# Fitting a nanobody to type III pantothenate kinase

This site on a Bacteroidota type III pantothenate kinase mixes aromatic and aliphatic side chains with charges and exposed loop backbone. A binder has to cover the greasy parts while compensating the polar groups it takes away from water.

Target sequence: MNLVIDIGNTRVKLALFEKEIMVAFAQNEELTIGWLEDFINTYVNGTSSFTTIISSVAEEPDSIVKWLETQGKVIHLSQNIKVPLDIQYKSPETLGSDRLAGAVAAWNHYGPGNILVFQAGSCLTHEFLSKEGGFMGGAISPGMGMRFKSLHTFTSRLPLISHQEIRLLTGRTTEESILSGVINGMAAEIDGTINCYRDKYVELKVILTGGDLNYFDKRLKNSIFAHPNLVLDGLNLILRFNESIP

Starting nanobody: EVQLVESGGGVVQPGGSLRLSCAASGFTMGFHSMYWYRQAAGIERELIASITMLGNTGYADSVKGRFTISRDNSENTMYLQMNSLRAEDTGLYYCVKPNPYYGADPDPDSNKHWGQGTLVTVSS

The predicted pose of the binder on its target:
Amino acid sequence: MNLVIDIGNTRVKLALFEKEIMVAFAQNEELTIGWLEDFINTYVNGTSSFTTIISSVAEEPDSIVKWLETQGKVIHLSQNIKVPLDIQYKSPETLGSDRLAGAVAAWNHYGPGNILVFQAGSCLTHEFLSKEGGFMGGAISPGMGMRFKSLHTFTSRLPLISHQEIRLLTGRTTEESILSGVINGMAAEIDGTINCYRDKYVELKVILTGGDLNYFDKRLKNSIFAHPNLVLDGLNLILRFNESIP
Amino acid sequence: EVQLVESGGGVVQPGGSLRLSCAASGFTMGFHSMYWYRQAAGIERELIASITMLGNTGYADSVKGRFTISRDNSENTMYLQMNSLRAEDTGLYYCVKPNPYYGADPDPDSNKHWGQGTLVTVSS
Repeated sequence: MNLVIDIGNTRVKLALFEKEIMVAFAQNEELTIGWLEDFINTYVNGTSSFTTIISSVAEEPDSIVKWLETQGKVIHLSQNIKVPLDIQYKSPETLGSDRLAGAVAAWNHYGPGNILVFQAGSCLTHEFLSKEGGFMGGAISPGMGMRFKSLHTFTSRLPLISHQEIRLLTGRTTEESILSGVINGMAAEIDGTINCYRDKYVELKVILTGGDLNYFDKRLKNSIFAHPNLVLDGLNLILRFNESIP
Repeated sequence: EVQLVESGGGVVQPGGSLRLSCAASGFTMGFHSMYWYRQAAGIERELIASITMLGNTGYADSVKGRFTISRDNSENTMYLQMNSLRAEDTGLYYCVKPNPYYGADPDPDSNKHWGQGTLVTVSS
């Protein structure tokens, strides 16, 4: 059994893996020792040891990390480690762990081959993997929530809009104009980027993941593979790879 | 120490078959992507087959349908089954293991590990 902990900006995700297969999943706004113990006790018999990988965009909770260290080996993705993916990105030291983990999962589940991964979360990112070079890089732009917040924050009169369905291209109210501009605009951005990569790379597979996946998976004109929680699969593969190193 | 030892090359007539082997030591092959490259005289090395950690495979268009990459994790060995060989398949065939880092200070030995190569000659 392997435990995967992904501490993001707004959500904490827990997963248990048996080899490459996710056998349990949970998420919450905050990581607490009680929640973690309840999750583990539900799925892991009390005498079994387990290895943990932690990926965090924020400080890791000291007491929880120390508790995990009493339960088995703990791997911190914020440390310098080897990964089961060829990396040609020129600034790997600043590469976000979610982008890396998503790329690792995409390569190993959908590759080998030319692969484009979109992660729709706090940011909208993409990661390009070439069949010859592995992870080449990508792009970062604001995610859906950030776009809504920026329109409110940096203008005098635009309201803060929460996520909701929009079916019209032409908004007939200010709210509809914001919804269309953000949601349809992001869909157009994703499709336009896919078209650019397909012009250059044959047999391209496109993966869509992230917390906002469901807002876009049916809006795109391009065929895509929807893979919720791709990052968790990637973190497990990195964990298993590092267990194989003496 | 990481070692990759190719074998199984030789001389074969067009339409023939060969099976290449890559025996690995110093690491567990099943946790890595592994590659076959080939190099014809005067040409840059060409990626021809790949296998991922999860066992998925990919091929260059020039060999698709004729070559099959496989791996036996219990023997720590990778194979390339080459069928319907053509004169264009003549070259030196290399087993390759990537070894990338995540982080600021990559290991100086993080370059790809290449075997010595095994020669395949397809001639009538």

Numbering is sequential along each chain, without an antibody scheme. Replacements are always in the nanobody, and target residues are identified as such. All structures and changes in binding described here are computed, not measured.

## Trial 1

In p.Tyr35Arg/p.Leu54Asn, the CDR1 tyrosine grazes target Asp86 and Trp107, while the CDR2 leucine rests against target Glu20, Asn108, His109 and Leu237. The pair is predicted to destabilize the complex greatly, so the start remains the running best. No reliable pose emerges, and lost nonpolar surface is only a possible cause.

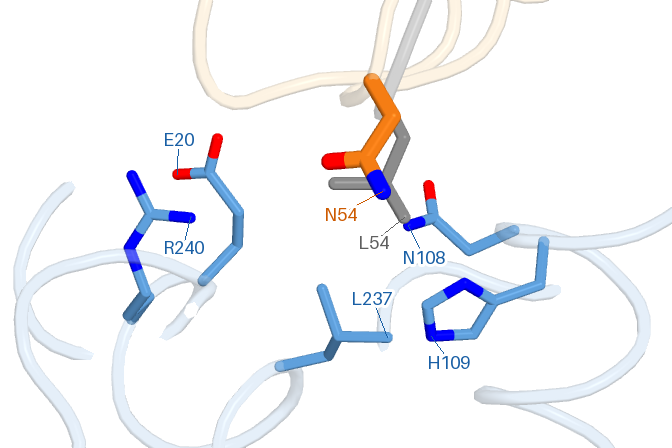
p.Leu54Asn (old side chain gray, new orange) beside target Glu20, Asn108, His109 and Leu237 (blue). The close-ups each come from a single predicted structure, whose polar contacts are dashed; the discussion ignores those that don't recur across predictions.

## Trial 2

Next, p.Phe31Ile/p.Gly103Arg replaces a CDR1 ring lying against target Arg240, Phe241 and Ser244, and a CDR3 glycine skimming target Asn80, Pro92 and Glu93. Predicted stability is essentially unchanged, and neither is kept. Ile31 gives up target Arg240, while Arg103 hydrogen-bonds to the backbone of target Leu95. Loss and gain may cancel.

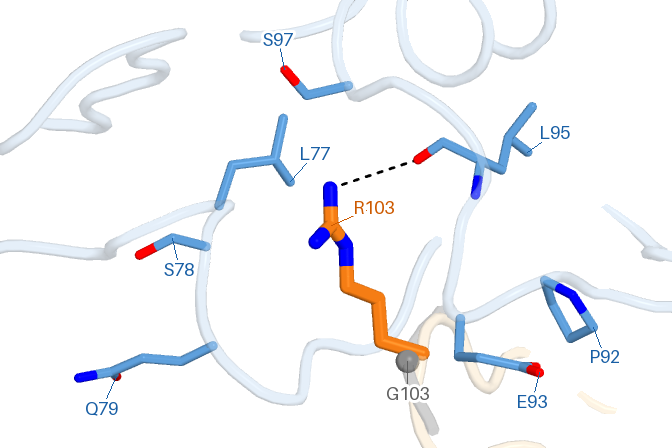
p.Gly103Arg near target Pro92, Glu93 and Leu95.

## Trial 3

Before p.Thr52Tyr/p.Pro98Arg, the CDR2 threonine contacts target Trp107, Asn108 and Pro112, hydrogen-bonding to the Asn108 backbone, and the CDR3 proline meets target Asp86. A large destabilization is predicted. The variant cannot be placed confidently, though tyrosine may be too bulky for the threonine's niche.

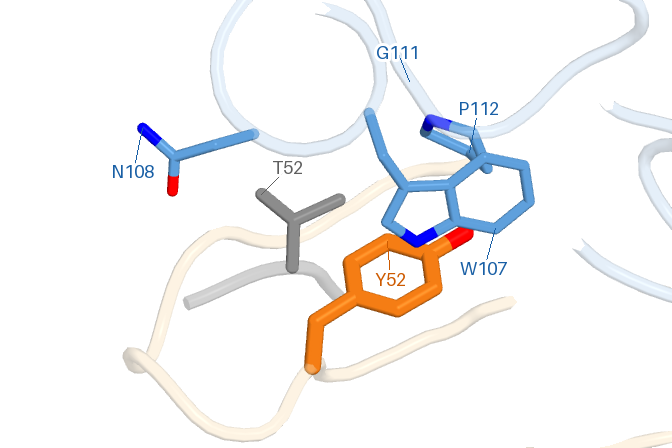
p.Thr52Tyr with target Trp107, Asn108 and Pro112.

## Trial 4

With p.Phe31Met/p.Leu54Gln, flexible chains replace the ring on target Phe241 and the leucine by target His109 and Leu237. They are predicted to destabilize the complex severely. There is no trustworthy pose to interpret, but as in trial 1, an amide has displaced Leu54.

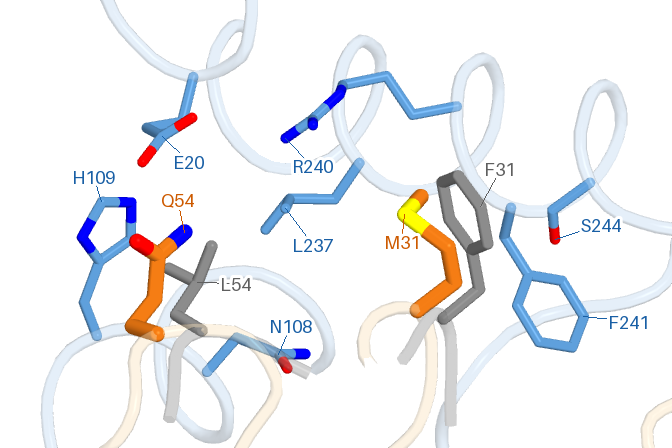
p.Phe31Met/p.Leu54Gln with target His109, Leu237 and Phe241.

## Trial 5

The pair p.Phe31Ile/p.Thr52Val changes that same ring and the threonine bonded to target Asn108. It is predicted to stabilize the complex and becomes the running best. Ile31 retains target Phe241 and Ser244. Val52 keeps the threonine's packing without its hydrogen bond, and binder Asn56 switches a backbone partner from target Asn108 to Gly111. Valine matches threonine's shape and may be cheaper to bury, although it is not tested alone.

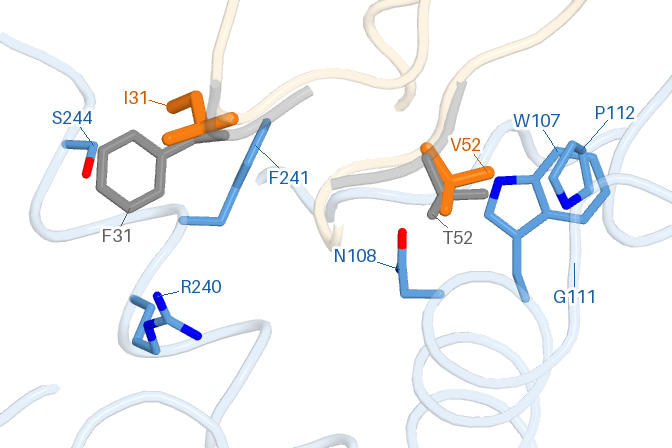
p.Phe31Ile/p.Thr52Val with target Trp107, Asn108, Pro112 and Phe241.

## Trial 6

In p.Thr57Tyr/p.Lys112Asp, the CDR2 threonine brushes target Pro112, and the CDR3 lysine forms a salt bridge with target Asp86. The prediction is a much less stable complex, with no dependable pose. Reversing the charge plausibly turns attraction into repulsion.

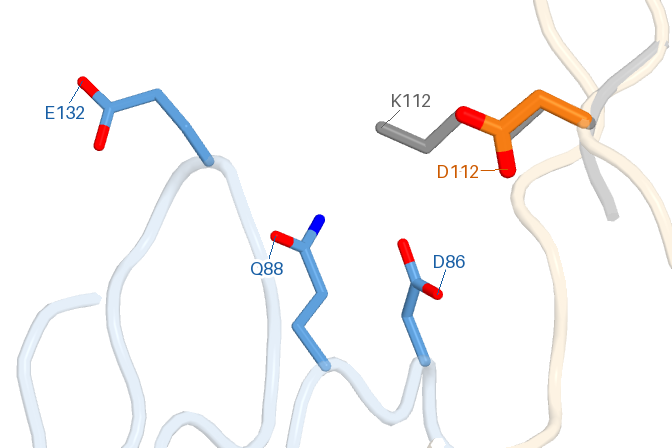
p.Lys112Asp, overlaid on the earlier pose, near target Asp86, Gln88 and Glu132.

## Trial 7

Here p.Thr57Asn/p.Asn99Phe alters the threonine beside target Pro112 and a CDR3 asparagine that currently lacks a steady partner. The replacements are predicted to destabilize the complex strongly. The pose is uncertain, and the sparse earlier contacts do not explain the result.

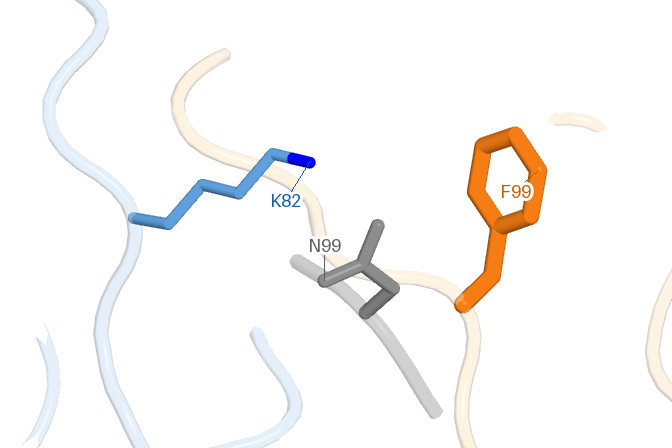
p.Asn99Phe, overlaid on the earlier pose, beside target Lys82.

## Trial 8

The replacements p.Leu54Phe/p.Ala104Gly enlarge the leucine on target Leu237 and trim a CDR3 alanine grazing target Asn80 and Glu93. Predicted stability falls sharply. Phe54 keeps the leucine's partners, but binder Met53 loses target Pro84 and Arg240, and binder Asn56 loses its bond to target Gly111. The ring may push its CDR2 neighbours out of position.

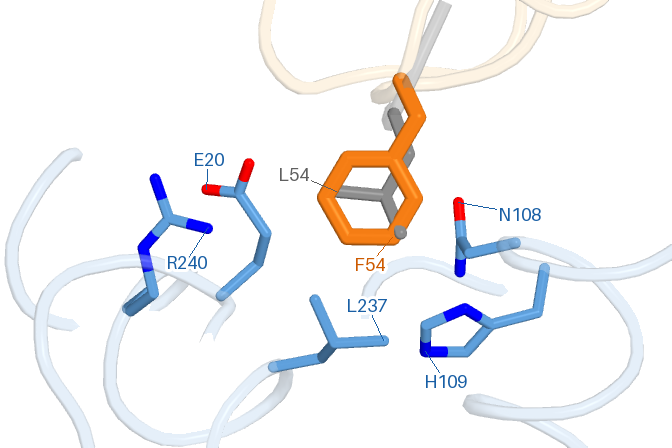
p.Leu54Phe with target Glu20, Asn108, His109 and Leu237.

## Trial 9

In p.His32Tyr/p.Ser33Thr/p.Gly103Arg, the histidine leans on target Phe241, the serine hydrogen-bonds to target Trp107, and the glycine makes only glancing contacts. Together they are predicted to stabilize the complex, and all are carried forward. Tyr32 stays on target Phe241, Thr33 adds packing to the bond with target Trp107, and Arg103 reaches the backbone of target Leu95. Binder Asn56 regains target Asn108, though some packing is lost elsewhere. Threonine's extra methyl may help, but the contributions cannot be separated.

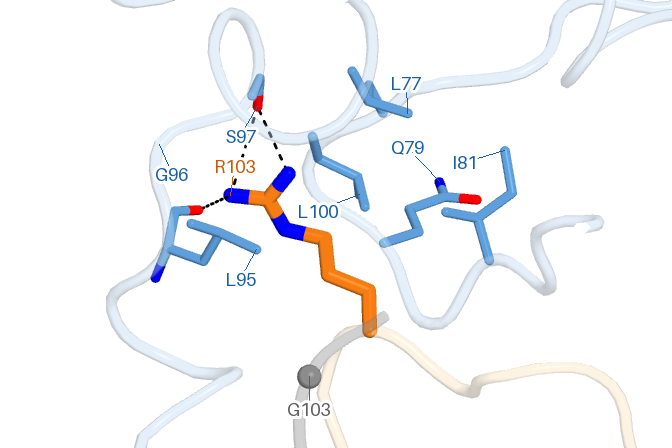
p.Gly103Arg with target Leu95, Gly96 and Ser97.

## Trial 10

The methionine in p.Met53Gln/p.Tyr101Leu lies against target Pro84, Leu237 and Arg240, its backbone bonded to target Asn108. The CDR3 tyrosine skims the target loop around Val83. This variant is predicted to destabilize the complex greatly. Gln53 keeps only the backbone bond and Leu101 remains loosely engaged, suggesting that an amide cannot substitute for methionine's nonpolar packing.

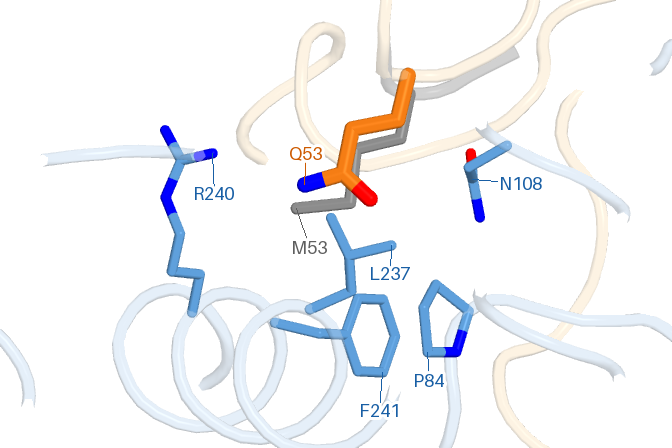
p.Met53Gln with target Pro84, Asn108, Leu237 and Arg240.

## Trial 11

With p.Ile31Arg/p.Met53Asn, polar residues replace that methionine and the isoleucine on target Phe241 and Ser244. A large predicted destabilization follows. The pose shifts: Arg31 loses target Phe241, Asn53 hardly reaches target Asn108, and binder Leu54 leaves target Leu237. The hydrophobic patch probably helps set the nanobody's position.

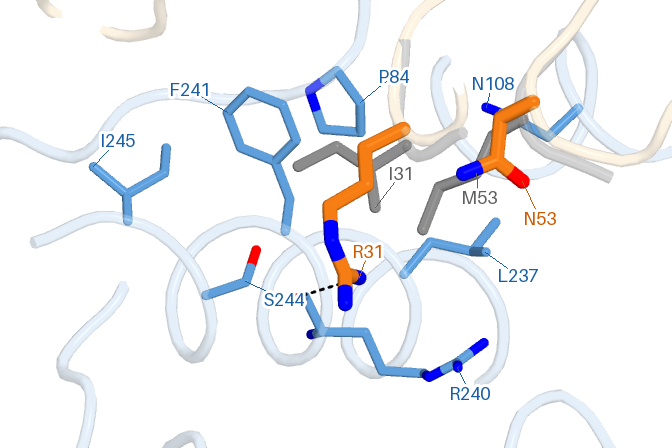
p.Ile31Arg/p.Met53Asn with target Asn108, Leu237, Phe241 and Ser244.

## Trial 12

The set p.Thr33Ile/p.Ser50Ile/p.Tyr101Trp changes the threonine bonded to target Trp107, a serine on target Pro112, and the loosely held tyrosine. It is predicted to destabilize the complex. Ile50 keeps target Pro112 and Trp101 settles against target Asn80, Ile81 and Lys82, but Ile33 exchanges target Trp107 for Pro84. The lost hydrogen bond may outweigh the added contacts, which include a salt bridge from binder Asp61 to target Lys131.

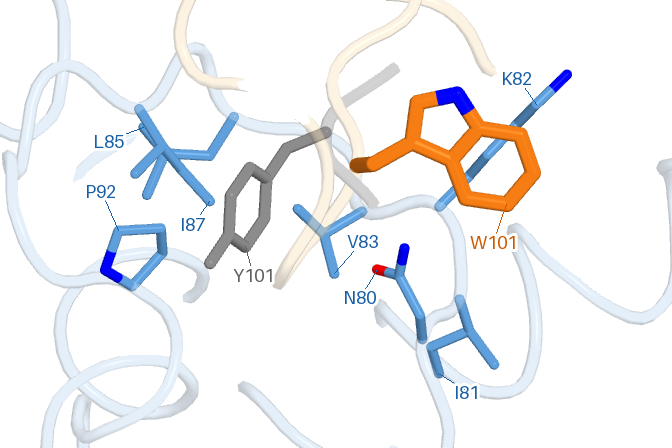
p.Tyr101Trp with target Asn80, Ile81 and Lys82.

## Trial 13

Within CDR3, p.Tyr102Met/p.Pro106Tyr replaces a tyrosine that now only grazes target Ile81 and a proline with no lasting contact. The pair is predicted to stabilize the complex and joins the running best. Met102 lies against target Asn80 and Lys82, while Tyr106 covers target Ile87 and hydrogen-bonds to its backbone. Binder Ala104, Pro108 and Asn111 gain target Asn80, Gln88 and Asp86, respectively, suggesting that the whole loop seats differently.

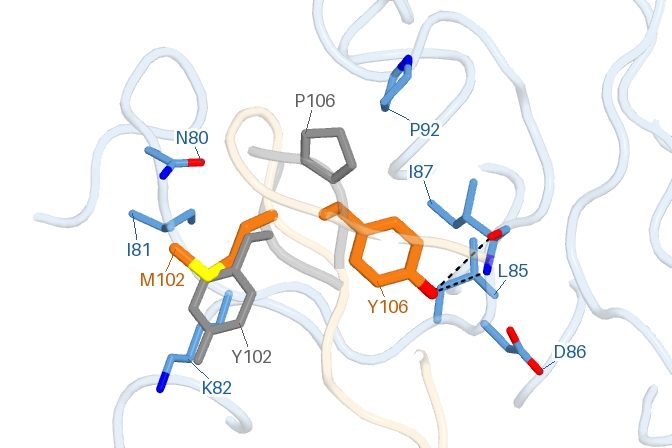
p.Tyr102Met/p.Pro106Tyr with target Asn80, Lys82 and Ile87.

## Trial 14

In p.Val52Gln/p.Met53Leu, the valine contacts target Trp107, Asn108 and Pro112, and the methionine now spans target Pro84, Leu237 and Phe241. The complex is predicted to be far less stable, and no credible pose results. Glutamine's polarity or leucine's branching could be responsible.

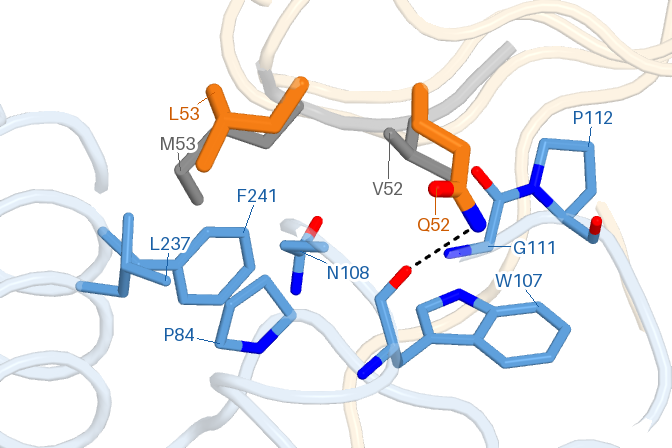
p.Val52Gln/p.Met53Leu with target Pro84, Trp107, Pro112 and Leu237.

## Trial 15

Next, p.Leu54His/p.Thr57Tyr revisits the leucine between target Glu20 and Leu237 and the threonine near target Pro112. It is predicted to destabilize the complex severely. His54 hydrogen-bonds to target Glu20 but abandons the other partners, and Tyr57 gains nothing. Binder Met53 loses target Asn108, Leu237 and Phe241, so the new bond apparently cannot repay the disruption.

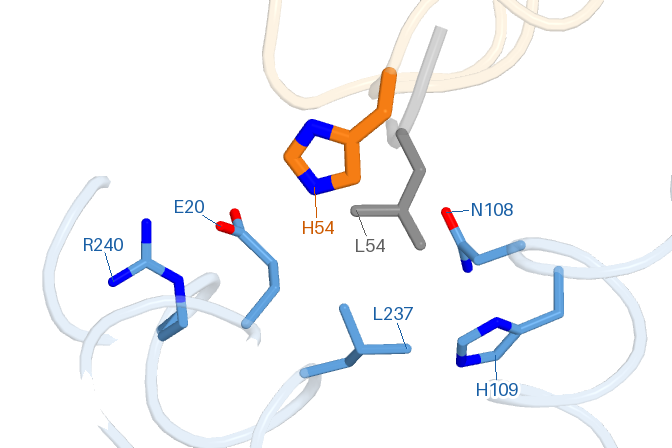
p.Leu54His with target Glu20, Asn108, His109 and Leu237.

## Trial 16

The pair p.Leu54Thr/p.Tyr106Glu shortens that leucine and removes the ring on target Ile87. Predicted stability drops steeply. Thr54 bonds to the backbone of target Asn108 but misses target His109 and Leu237. Glu106 finds no steady partner, perhaps repelled by target Asp86, and binder Tyr101 loses its backbone bond to target Val83. Either replacement could be costly.

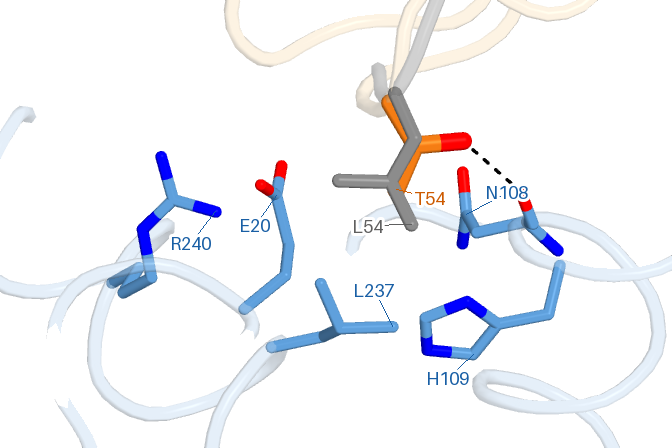
p.Leu54Thr with target Glu20, Asn108, His109 and Leu237.

## Trial 17

In p.Tyr32Ile/p.Arg103Leu/p.Ala104His, the tyrosine sits on target Phe241 and the arginine hydrogen-bonds to target Leu95 and Ser97. The arginine and alanine backbones both bond to target Asn80. These replacements are predicted to destabilize the complex greatly. Ile32 keeps its partner, but Leu103 and His104 trade those bonds for packing, and binder Leu54 loses target Leu237. This part of CDR3 probably depends on its polar anchors.

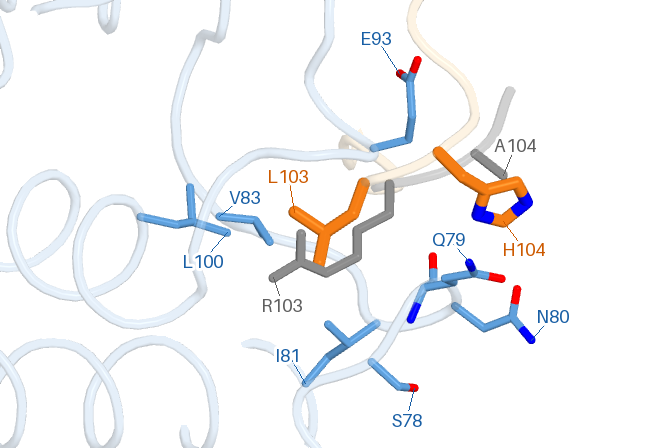
p.Arg103Leu/p.Ala104His with target Gln79, Asn80, Ile81 and Leu100.

## What this target wants

The overall best comes from trial 13 and carries p.Phe31Ile/p.His32Tyr/p.Ser33Thr/p.Thr52Val/p.Tyr102Met/p.Gly103Arg/p.Pro106Tyr. Its modelled interface is confident, and its complex is predicted to be far more stable than the starting one.

Final nanobody: EVQLVESGGGVVQPGGSLRLSCAASGFTMGIYTMYWYRQAAGIERELIASIVMLGNTGYADSVKGRFTISRDNSENTMYLQMNSLRAEDTGLYYCVKPNPYMRADYDPDSNKHWGQGTLVTVSS

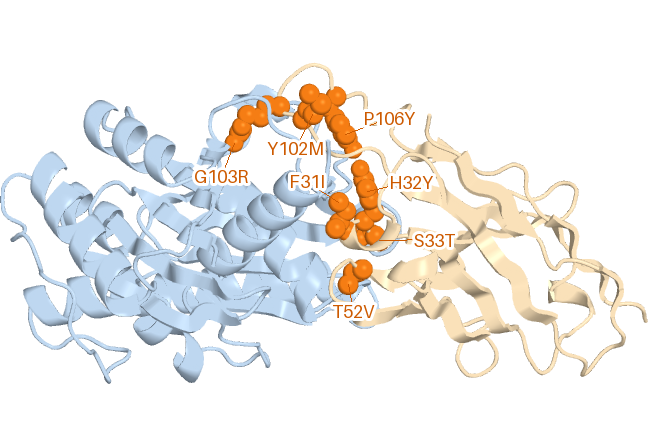
The final complex, with the target pale blue, the binder pale orange and changed side chains as orange spheres.

Because replacements come in groups, preferences at single positions remain inferences. The predictions favor a closely fitted nonpolar CDR2: compact Val52 against target Trp107 and Pro112, with Met53 and Leu54 over target Leu237. In CDR1, they favor Ile31 and Tyr32 covering target Phe241, and a small hydroxyl-bearing residue at 33 for target Trp107.

For CDR3, they favor mixed chemistry: Met102 and Tyr106 for packing, Arg103 for hydrogen bonds to target Leu95 and Ser97, and positive Lys112 opposite target Asp86. They argue against amides at binder position 53, acids at 106 or 112, and disturbing Leu54, where every variant tried, polar or aromatic, is predicted to bind much less well.